A phenylalanine on a strand of the target, small ribosomal subunit protein uS8 from Candidatus Wolfebacteria, lay against the first helix of the starting design, a 68-residue minibinder. Every structure and effect on binding below was predicted, not measured.

Target sequence: MSYIQLLTKIKNASALHKETVRFPYSKLNEAVLTVLSTSEFIDSFEKKGKNPKKFFDIQLKYKNGQPAIQDVKFVSTPSRRLYVKKDEIRPIRQGYGTSVVSTSQGIMTGKESRTKKIGGQILFNIW

Starting binder: DEELLDRVLWFYMNKISPPSYKELKRAIEKYLREMGLSPEEIEELLHEFFKFVFEDLDEEEFERFRRR

A model of the two together, with the target as the first chain:
Amino acid sequence: MSYIQLLTKIKNASALHKETVRFPYSKLNEAVLTVLSTSEFIDSFEKKGKNPKKFFDIQLKYKNGQPAIQDVKFVSTPSRRLYVKKDEIRPIRQGYGTSVVSTSQGIMTGKESRTKKIGGQILFNIW
Amino acid sequence: DEELLDRVLWFYMNKISPPSYKELKRAIEKYLREMGLSPEEIEELLHEFFKFVFEDLDEEEFERFRRR
Repeated sequence: MSYIQLLTKIKNASALHKETVRFPYSKLNEAVLTVLSTSEFIDSFEKKGKNPKKFFDIQLKYKNGQPAIQDVKFVSTPSRRLYVKKDEIRPIRQGYGTSVVSTSQGIMTGKESRTKKIGGQILFNIW
Repeated sequence: DEELLDRVLWFYMNKISPPSYKELKRAIEKYLREMGLSPEEIEELLHEFFKFVFEDLDEEEFERFRRR
């Protein structure tokens, strides 16, 4: 299950004001969820179950009755044409959005990538 | 095919703000035709897409969406 599927599920469930989302485990998706949690786009998540059926229980976040996630735009495509250098990672909408970047040191925000001077593939933008 | 589903979801999340079920279905069908899929492949992927995207809706919620 890809991060594209994960983000689609989370955004749709938030728009319906669901409290939780269940999604199959993967190492990549765990790293993505960690960034979303620390960036306060979701409330929390827990890894549950046992092999081979590990999954996440994801607690969705709401602020003043509205989803914490306003929108998600994917930057990378399945063709993987959009690799950027560290100095080409740009703020979204005047700096209030967050880029989520895959680097050799893991999944992190665009701000973290710039601070660490690590290039990577921008997976998506979220605000 | 999981790769094709991801491409449709990419298109859905990035390009579509449809007002209705019929508009969403038509937009996805057009996108898939432009990719070169056969009518049978389009129907199969549409089924997979709607099952995935609207899995979290109960029957009442989905019917309200479909009627819009």

Each variant was made from the best design so far and compared with it.

## Variant 1

In the binder, p.Glu3Asp and p.Leu57Ile replaced residues that grazed target Pro78 and rested against target Leu16, respectively. The pair was annotated as affinity-neutral in prediction. Both contacts persisted with these similar side chains, and the starting design stayed.

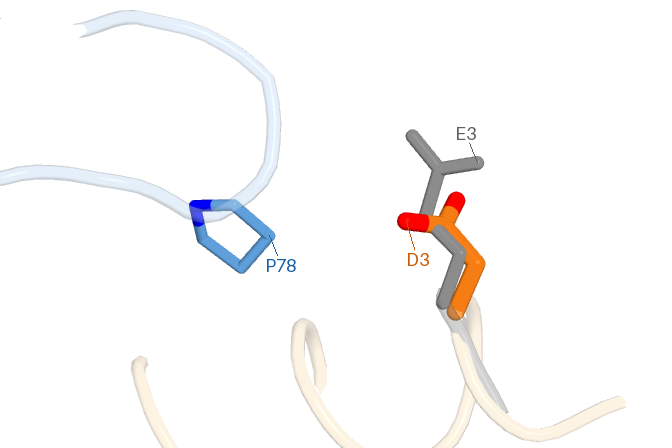
p.Glu3Asp near target Pro78, with the old side chain gray, the new one orange and target residues blue. Throughout, dashed lines are the polar contacts of just the one model drawn; a bond that most other predictions lack is treated as absent in the text.

## Variant 2

p.Phe52Gln removed a ring lying against target Gln5, Thr8 and Lys9, while p.Glu61Trp removed a salt bridge to target Lys18. The takeaway was that predicted binding deteriorated sharply. The binder could not be placed reliably, and either loss may have been responsible.

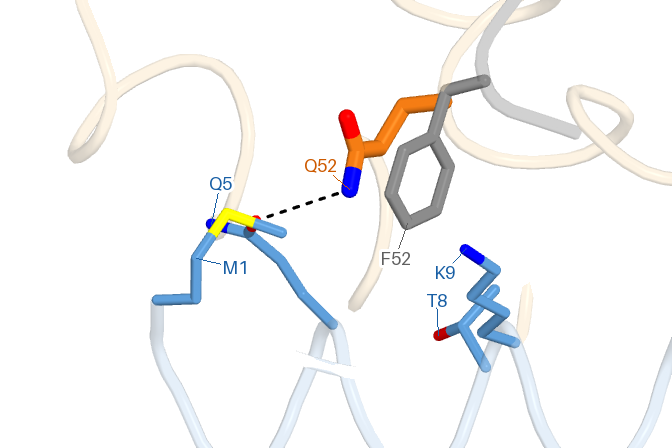
p.Phe52Gln with target Met1, Gln5, Thr8 and Lys9.

## Variant 3

p.Trp10Gln replaced an indole that met target Phe74 and Thr77 and hydrogen-bonded to the target's Ser76 backbone; p.Phe52Ser removed the ring beside target Thr8. Modelled binding moved steeply downward. No dependable binding arrangement emerged, plausibly because smaller polar groups could not cover the same surface.

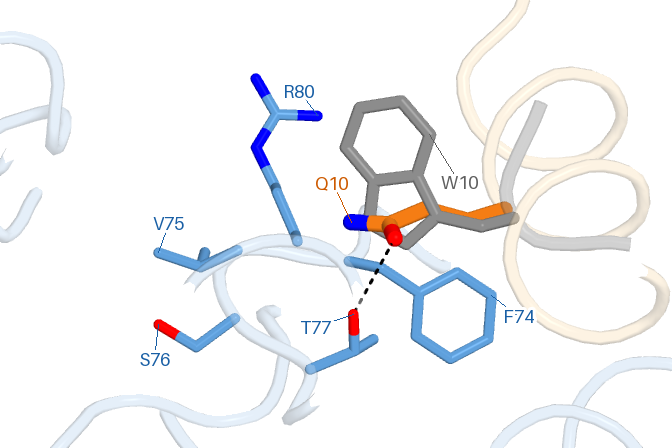
p.Trp10Gln with target Phe74, Ser76, Thr77 and neighbors.

## Variant 4

p.Asp6Ala, p.Leu9Phe and p.Glu55Gln altered, in order, hydrogen bonds to target Ser2 and Gln5, packing against target Gln5, and a salt bridge to target Lys9. The set was predicted to be strongly affinity-reducing. The binder's placement became uncertain; lost polar pairing or added bulk could explain this.

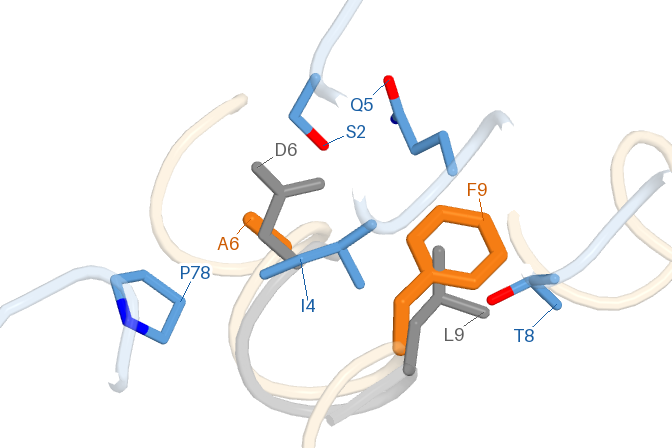
p.Asp6Ala and p.Leu9Phe with target Ser2, Gln5 and neighbors.

## Variant 5

p.Arg7Ala shortened a side chain resting on target Pro78, and p.Tyr31Phe changed one without a stable target contact. This time, computed binding improved. Binder Phe31 met target Leu82, binder Trp10 reached target Leu82 and Val84, and binder Glu3 hydrogen-bonded to target Ser79. Shedding a long charged chain and a hydroxyl may have let this nonpolar patch settle closer. Both substitutions were carried forward.

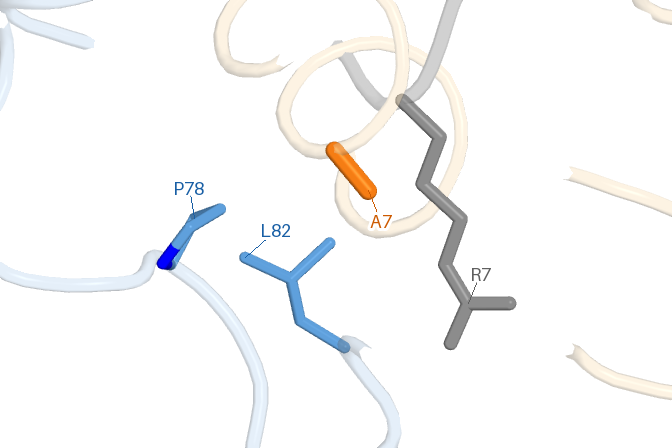
p.Arg7Ala with target Pro78 and Leu82.

## Variant 6

p.Phe31Gln and p.Glu34Asp changed residues touching target Leu82 and Tyr83, respectively. Modelled binding moved neither up nor down. Binder Gln31 still met target Leu82 and added a hydrogen bond to the target's Tyr83 backbone, perhaps offsetting the contact lost at binder Asp34. Neither was kept.

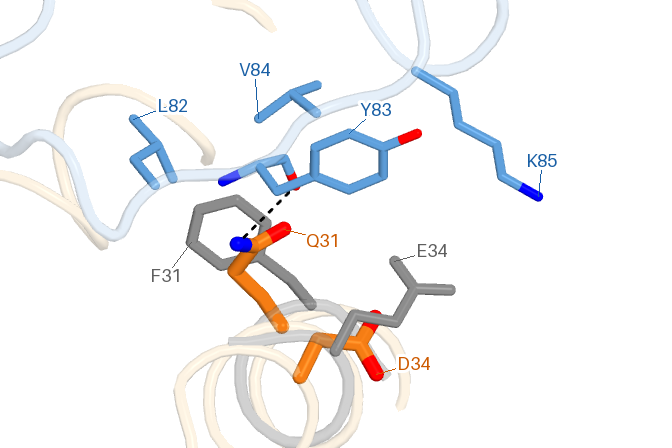
p.Phe31Gln and p.Glu34Asp with target Leu82, Tyr83, Val84 and Lys85.

## Variant 7

p.Lys30Arg replaced a positive charge close to the like-charged target Lys85; p.Arg66Leu lay outside the interface. The prediction marked the pair as affinity-enhancing. Binder Arg30 formed a salt bridge with target Glu88, which binder Phe11 now also touched. Trading repulsion for attraction probably helped, although neither substitution was tested alone. Both were retained.

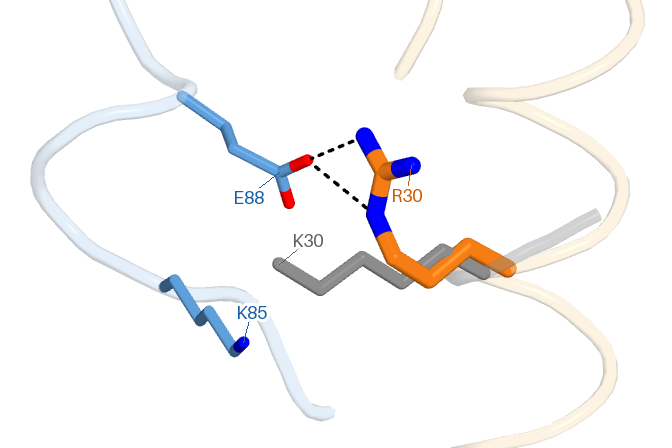
p.Lys30Arg with target Lys85 and Glu88.

## Variant 8

p.Lys15Gln changed a residue brushing target Glu88, Ile89 and Arg90, and p.Phe54Leu one with no lasting contact. The upshot was that predicted binding held steady, and neither was adopted. Binder Gln15 disengaged and binder Ile16 lost its backbone hydrogen bond to target Glu88, apparently at little cost.

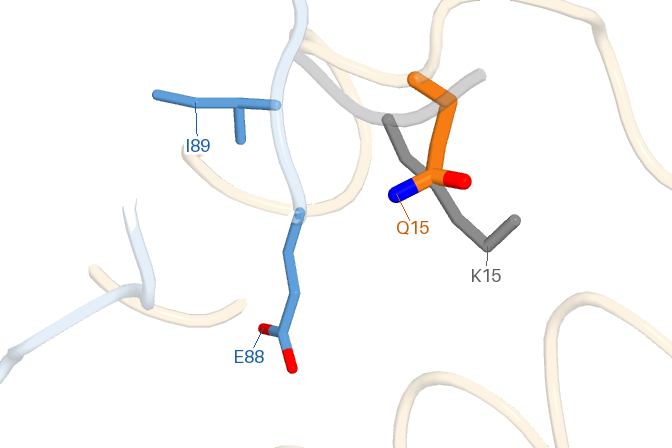
p.Lys15Gln with target Glu88 and Ile89.

## Variant 9

p.Asp1Ser changed the free terminus, p.Asp6Glu a residue bonded to target Ser2 and Gln5 and touching target Pro78, and p.Leu57Met the partner of target Leu16. Computed binding showed no clear shift. Binder Glu6 held only target Gln5, and Met57 preserved the old packing. A new hydrogen bond from binder Tyr12 to target Asn12 may have compensated. None was kept.

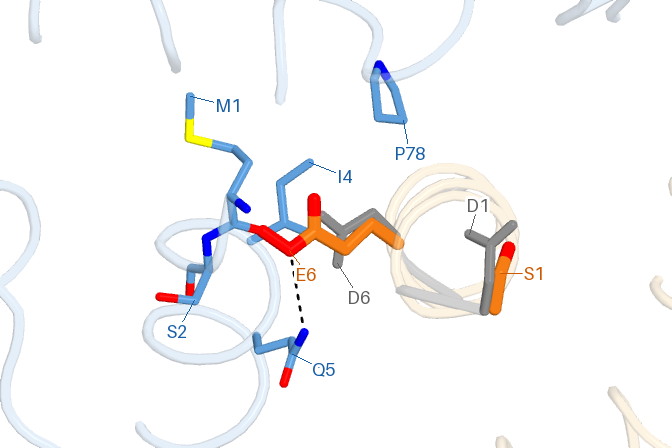
p.Asp6Glu and p.Asp1Ser with target Met1, Ser2, Gln5 and neighbors.

## Variant 10

p.Asp6Glu, at the contact with target Ser2, Gln5 and Pro78, was paired with p.Tyr12Phe, where the tyrosine skimmed target Thr8 and Asn12. The predicted effect was affinity-reducing. Binder Glu6 kept those contacts and Phe12 leaned on target Thr8, but binder Glu2 lost a hydrogen bond to the target's Ser2 backbone. Variant 9 had tolerated both Glu6 and that loss, so the missing hydroxyl was a possible cause.

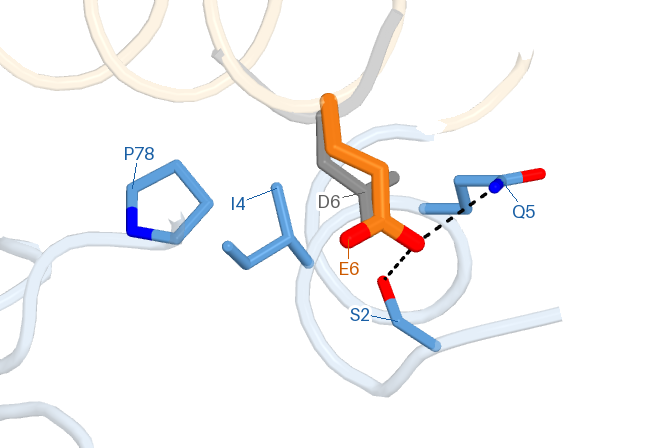
p.Asp6Glu with target Ser2, Ile4, Gln5 and Pro78.

## Variant 11

p.Glu34Phe replaced an acid that touched target Tyr83 and paired with target Lys85, though near the like-charged target Glu88; p.Arg68Glu changed the uninvolved tail. On balance, modelled binding deteriorated. Binder Phe34 met target Lys85, Glu88 and Ile89, while binder Phe11 and Ile16 lost packing against target Glu88, suggesting that the ring crowded them.

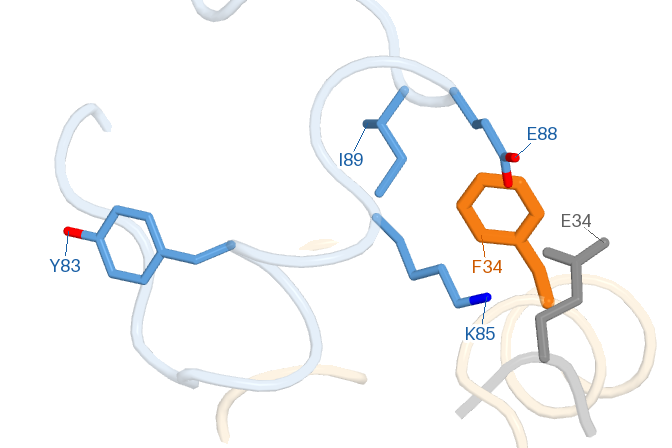
p.Glu34Phe with target Tyr83, Lys85, Glu88 and Ile89.

## Variant 12

p.Phe11Asn removed a ring against target Val84, Glu88 and Ile89, and p.Phe31Ile one against target Leu82 and Val84. Computed binding dropped far below that of the best design so far. Binder Ile31 preserved its contacts, whereas Asn11 reached only target Val84. Since position 31 had accepted glutamine, lost nonpolar coverage at position 11 seemed the likelier cause.

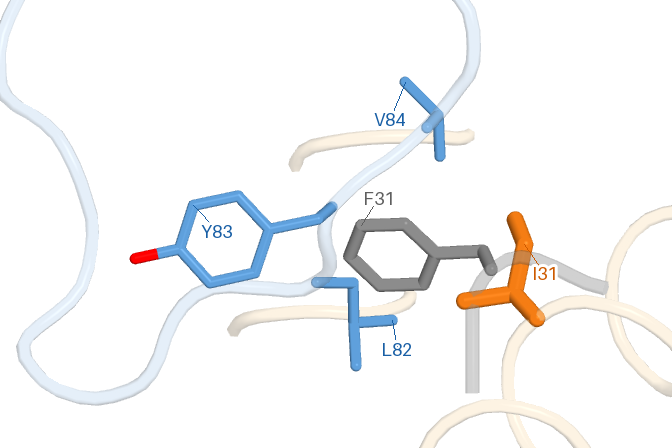
p.Phe31Ile with target Leu82, Tyr83 and Val84.

## Variant 13

p.Leu9Ala trimmed a contact with target Gln5. p.Ile16Val shortened a residue nestled against target Glu88, Ile89 and Arg90 and backbone-bonded to the first of these. The pair was classed as affinity-reducing in prediction. Binder Ala9 met target Thr8 instead and Val16 disengaged, so the smaller side chains probably left gaps.

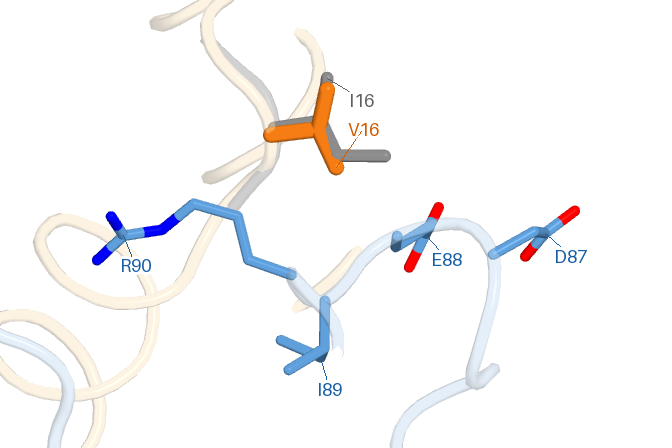
p.Ile16Val with target Asp87, Glu88, Ile89 and Arg90.

## Variant 14

p.Lys15His changed the light contact with target Glu88, Ile89 and Arg90, p.Phe54Tyr a noncontacting residue, and p.Phe65Leu a ring against target Asn12. The takeaway was improved predicted binding. Binder His15 settled against target Glu88, Leu65 reached target Asn12, Ala15 and Leu16, and binder Tyr12 hydrogen-bonded to target Asn12. Leucine may have fitted that helical surface better, though its share was not isolated. All three were carried forward.

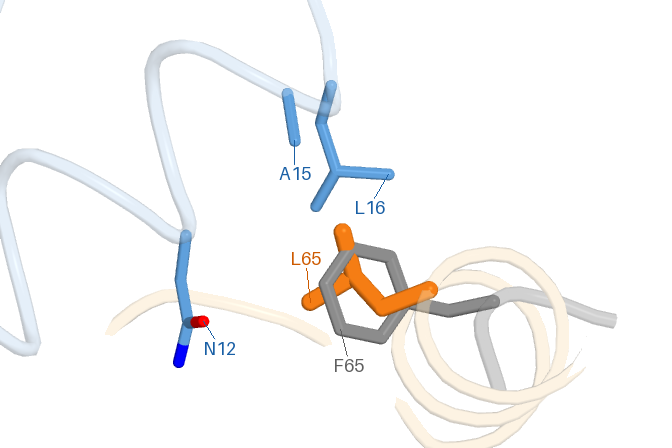
p.Phe65Leu with target Asn12, Ala15 and Leu16.

## Variant 15

p.Asp6Glu lengthened the acid contacting target Ser2, Ile4, Gln5 and Pro78, while p.Glu55Asp shortened the one paired with target Lys9. Modelled binding moved sharply downward. Binder Glu6 lost target Ile4, and Asp55 only grazed target Lys9. The shorter acid probably could not reach far enough for the salt bridge, though Glu6 may have contributed.

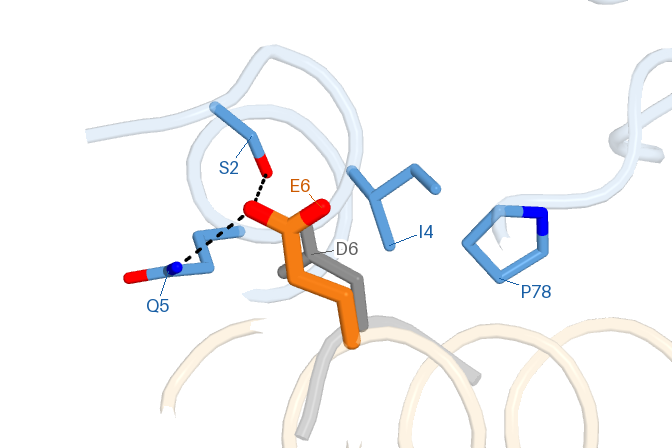
p.Asp6Glu with target Ser2, Ile4, Gln5 and Pro78.

## Variant 16

p.Glu34Gly and p.Leu57Met changed the partners of target Tyr83 and Leu16, respectively, and p.Glu63Gln a noncontacting residue. The computed annotation was affinity-reducing. Binder Gly34 scarcely reached target Tyr83; Met57 held target Leu16, but binder Leu65 lost target Ala15 and Leu16. Methionine had been tolerated earlier, so glycine may have loosened its helix, or methionine may have suited the new Leu65 poorly.

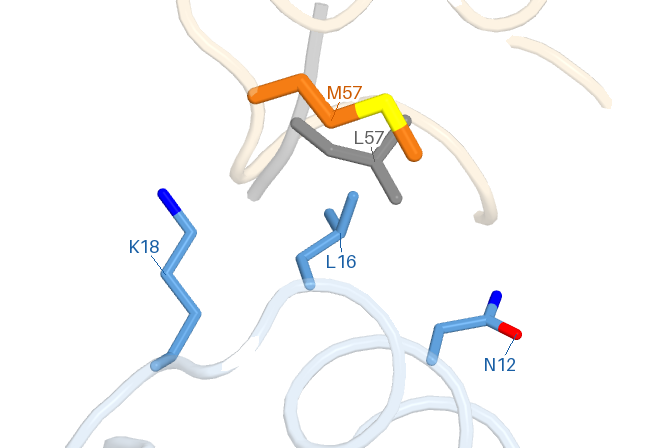
p.Leu57Met with target Asn12, Leu16 and Lys18.

## Variant 17

p.Ala7Leu enlarged a residue just touching target Pro78 and Leu82. p.Met13Lys replaced one set among target Thr8, Lys11, Val72 and Phe74 and backbone-bonded to target Arg90. Overall, predicted binding deteriorated greatly. No trustworthy complex emerged; crowding at position 7, or burying a positive charge beside target Lys11, could have been responsible.

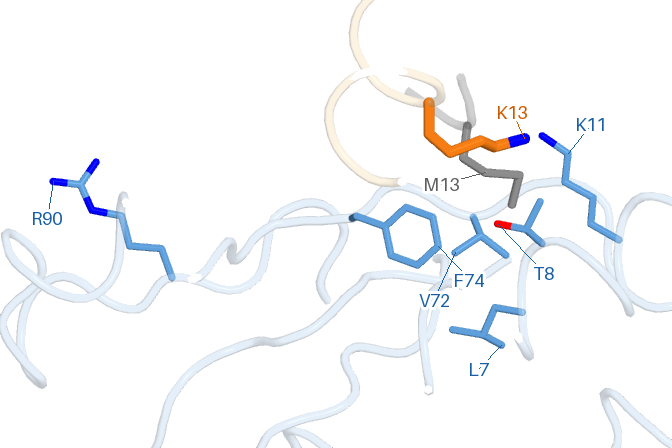
p.Met13Lys with target Thr8, Lys11, Val72, Phe74 and neighbors.

## The final design and its target

Variant 14 was the best overall, with a confidently modelled interface and far better predicted binding than the start. It carried p.Arg7Ala, p.Lys15His, p.Lys30Arg, p.Tyr31Phe, p.Phe54Tyr, p.Phe65Leu and p.Arg66Leu.

Final binder: DEELLDAVLWFYMNHISPPSYKELKRAIERFLREMGLSPEEIEELLHEFFKFVYEDLDEEEFERLLRR

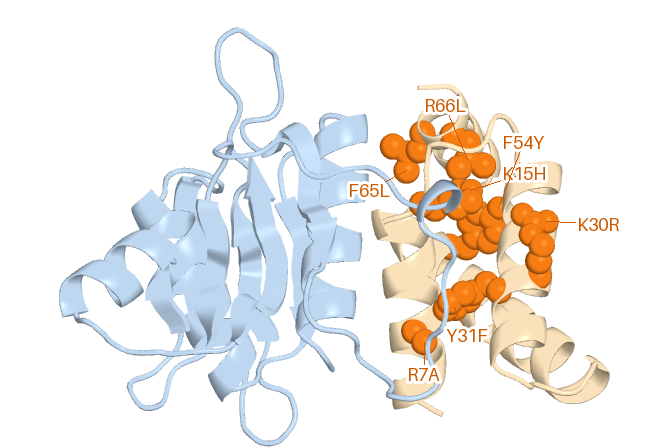
The final complex, with the target pale blue, the binder pale orange and side chains differing from the start as orange spheres.

The predictions favored large nonpolar binder residues at the center: Trp10 and Met13 around target Phe74, Phe11 on target Val84, Ile16 by target Ile89, and Phe52 against target Thr8 and Lys9. Nearby, they favored a small residue at binder position 7, phenylalanine or glutamine at 31 beside target Leu82, and aliphatic chains at 57 and 65 on target Leu16.

Among polar binder residues, they favored Asp6 at target Ser2 and Gln5, Tyr12 at target Asn12, Arg30 opposite target Glu88, and Glu55, Asp56 and Glu61 facing target Lys9 and Lys18. Because substitutions always came in groups, individual preferences remained inferences. The models argued against shrinking the central side chains or making them polar, shortening or neutralizing binder Glu55, and putting a ring or glycine at binder position 34.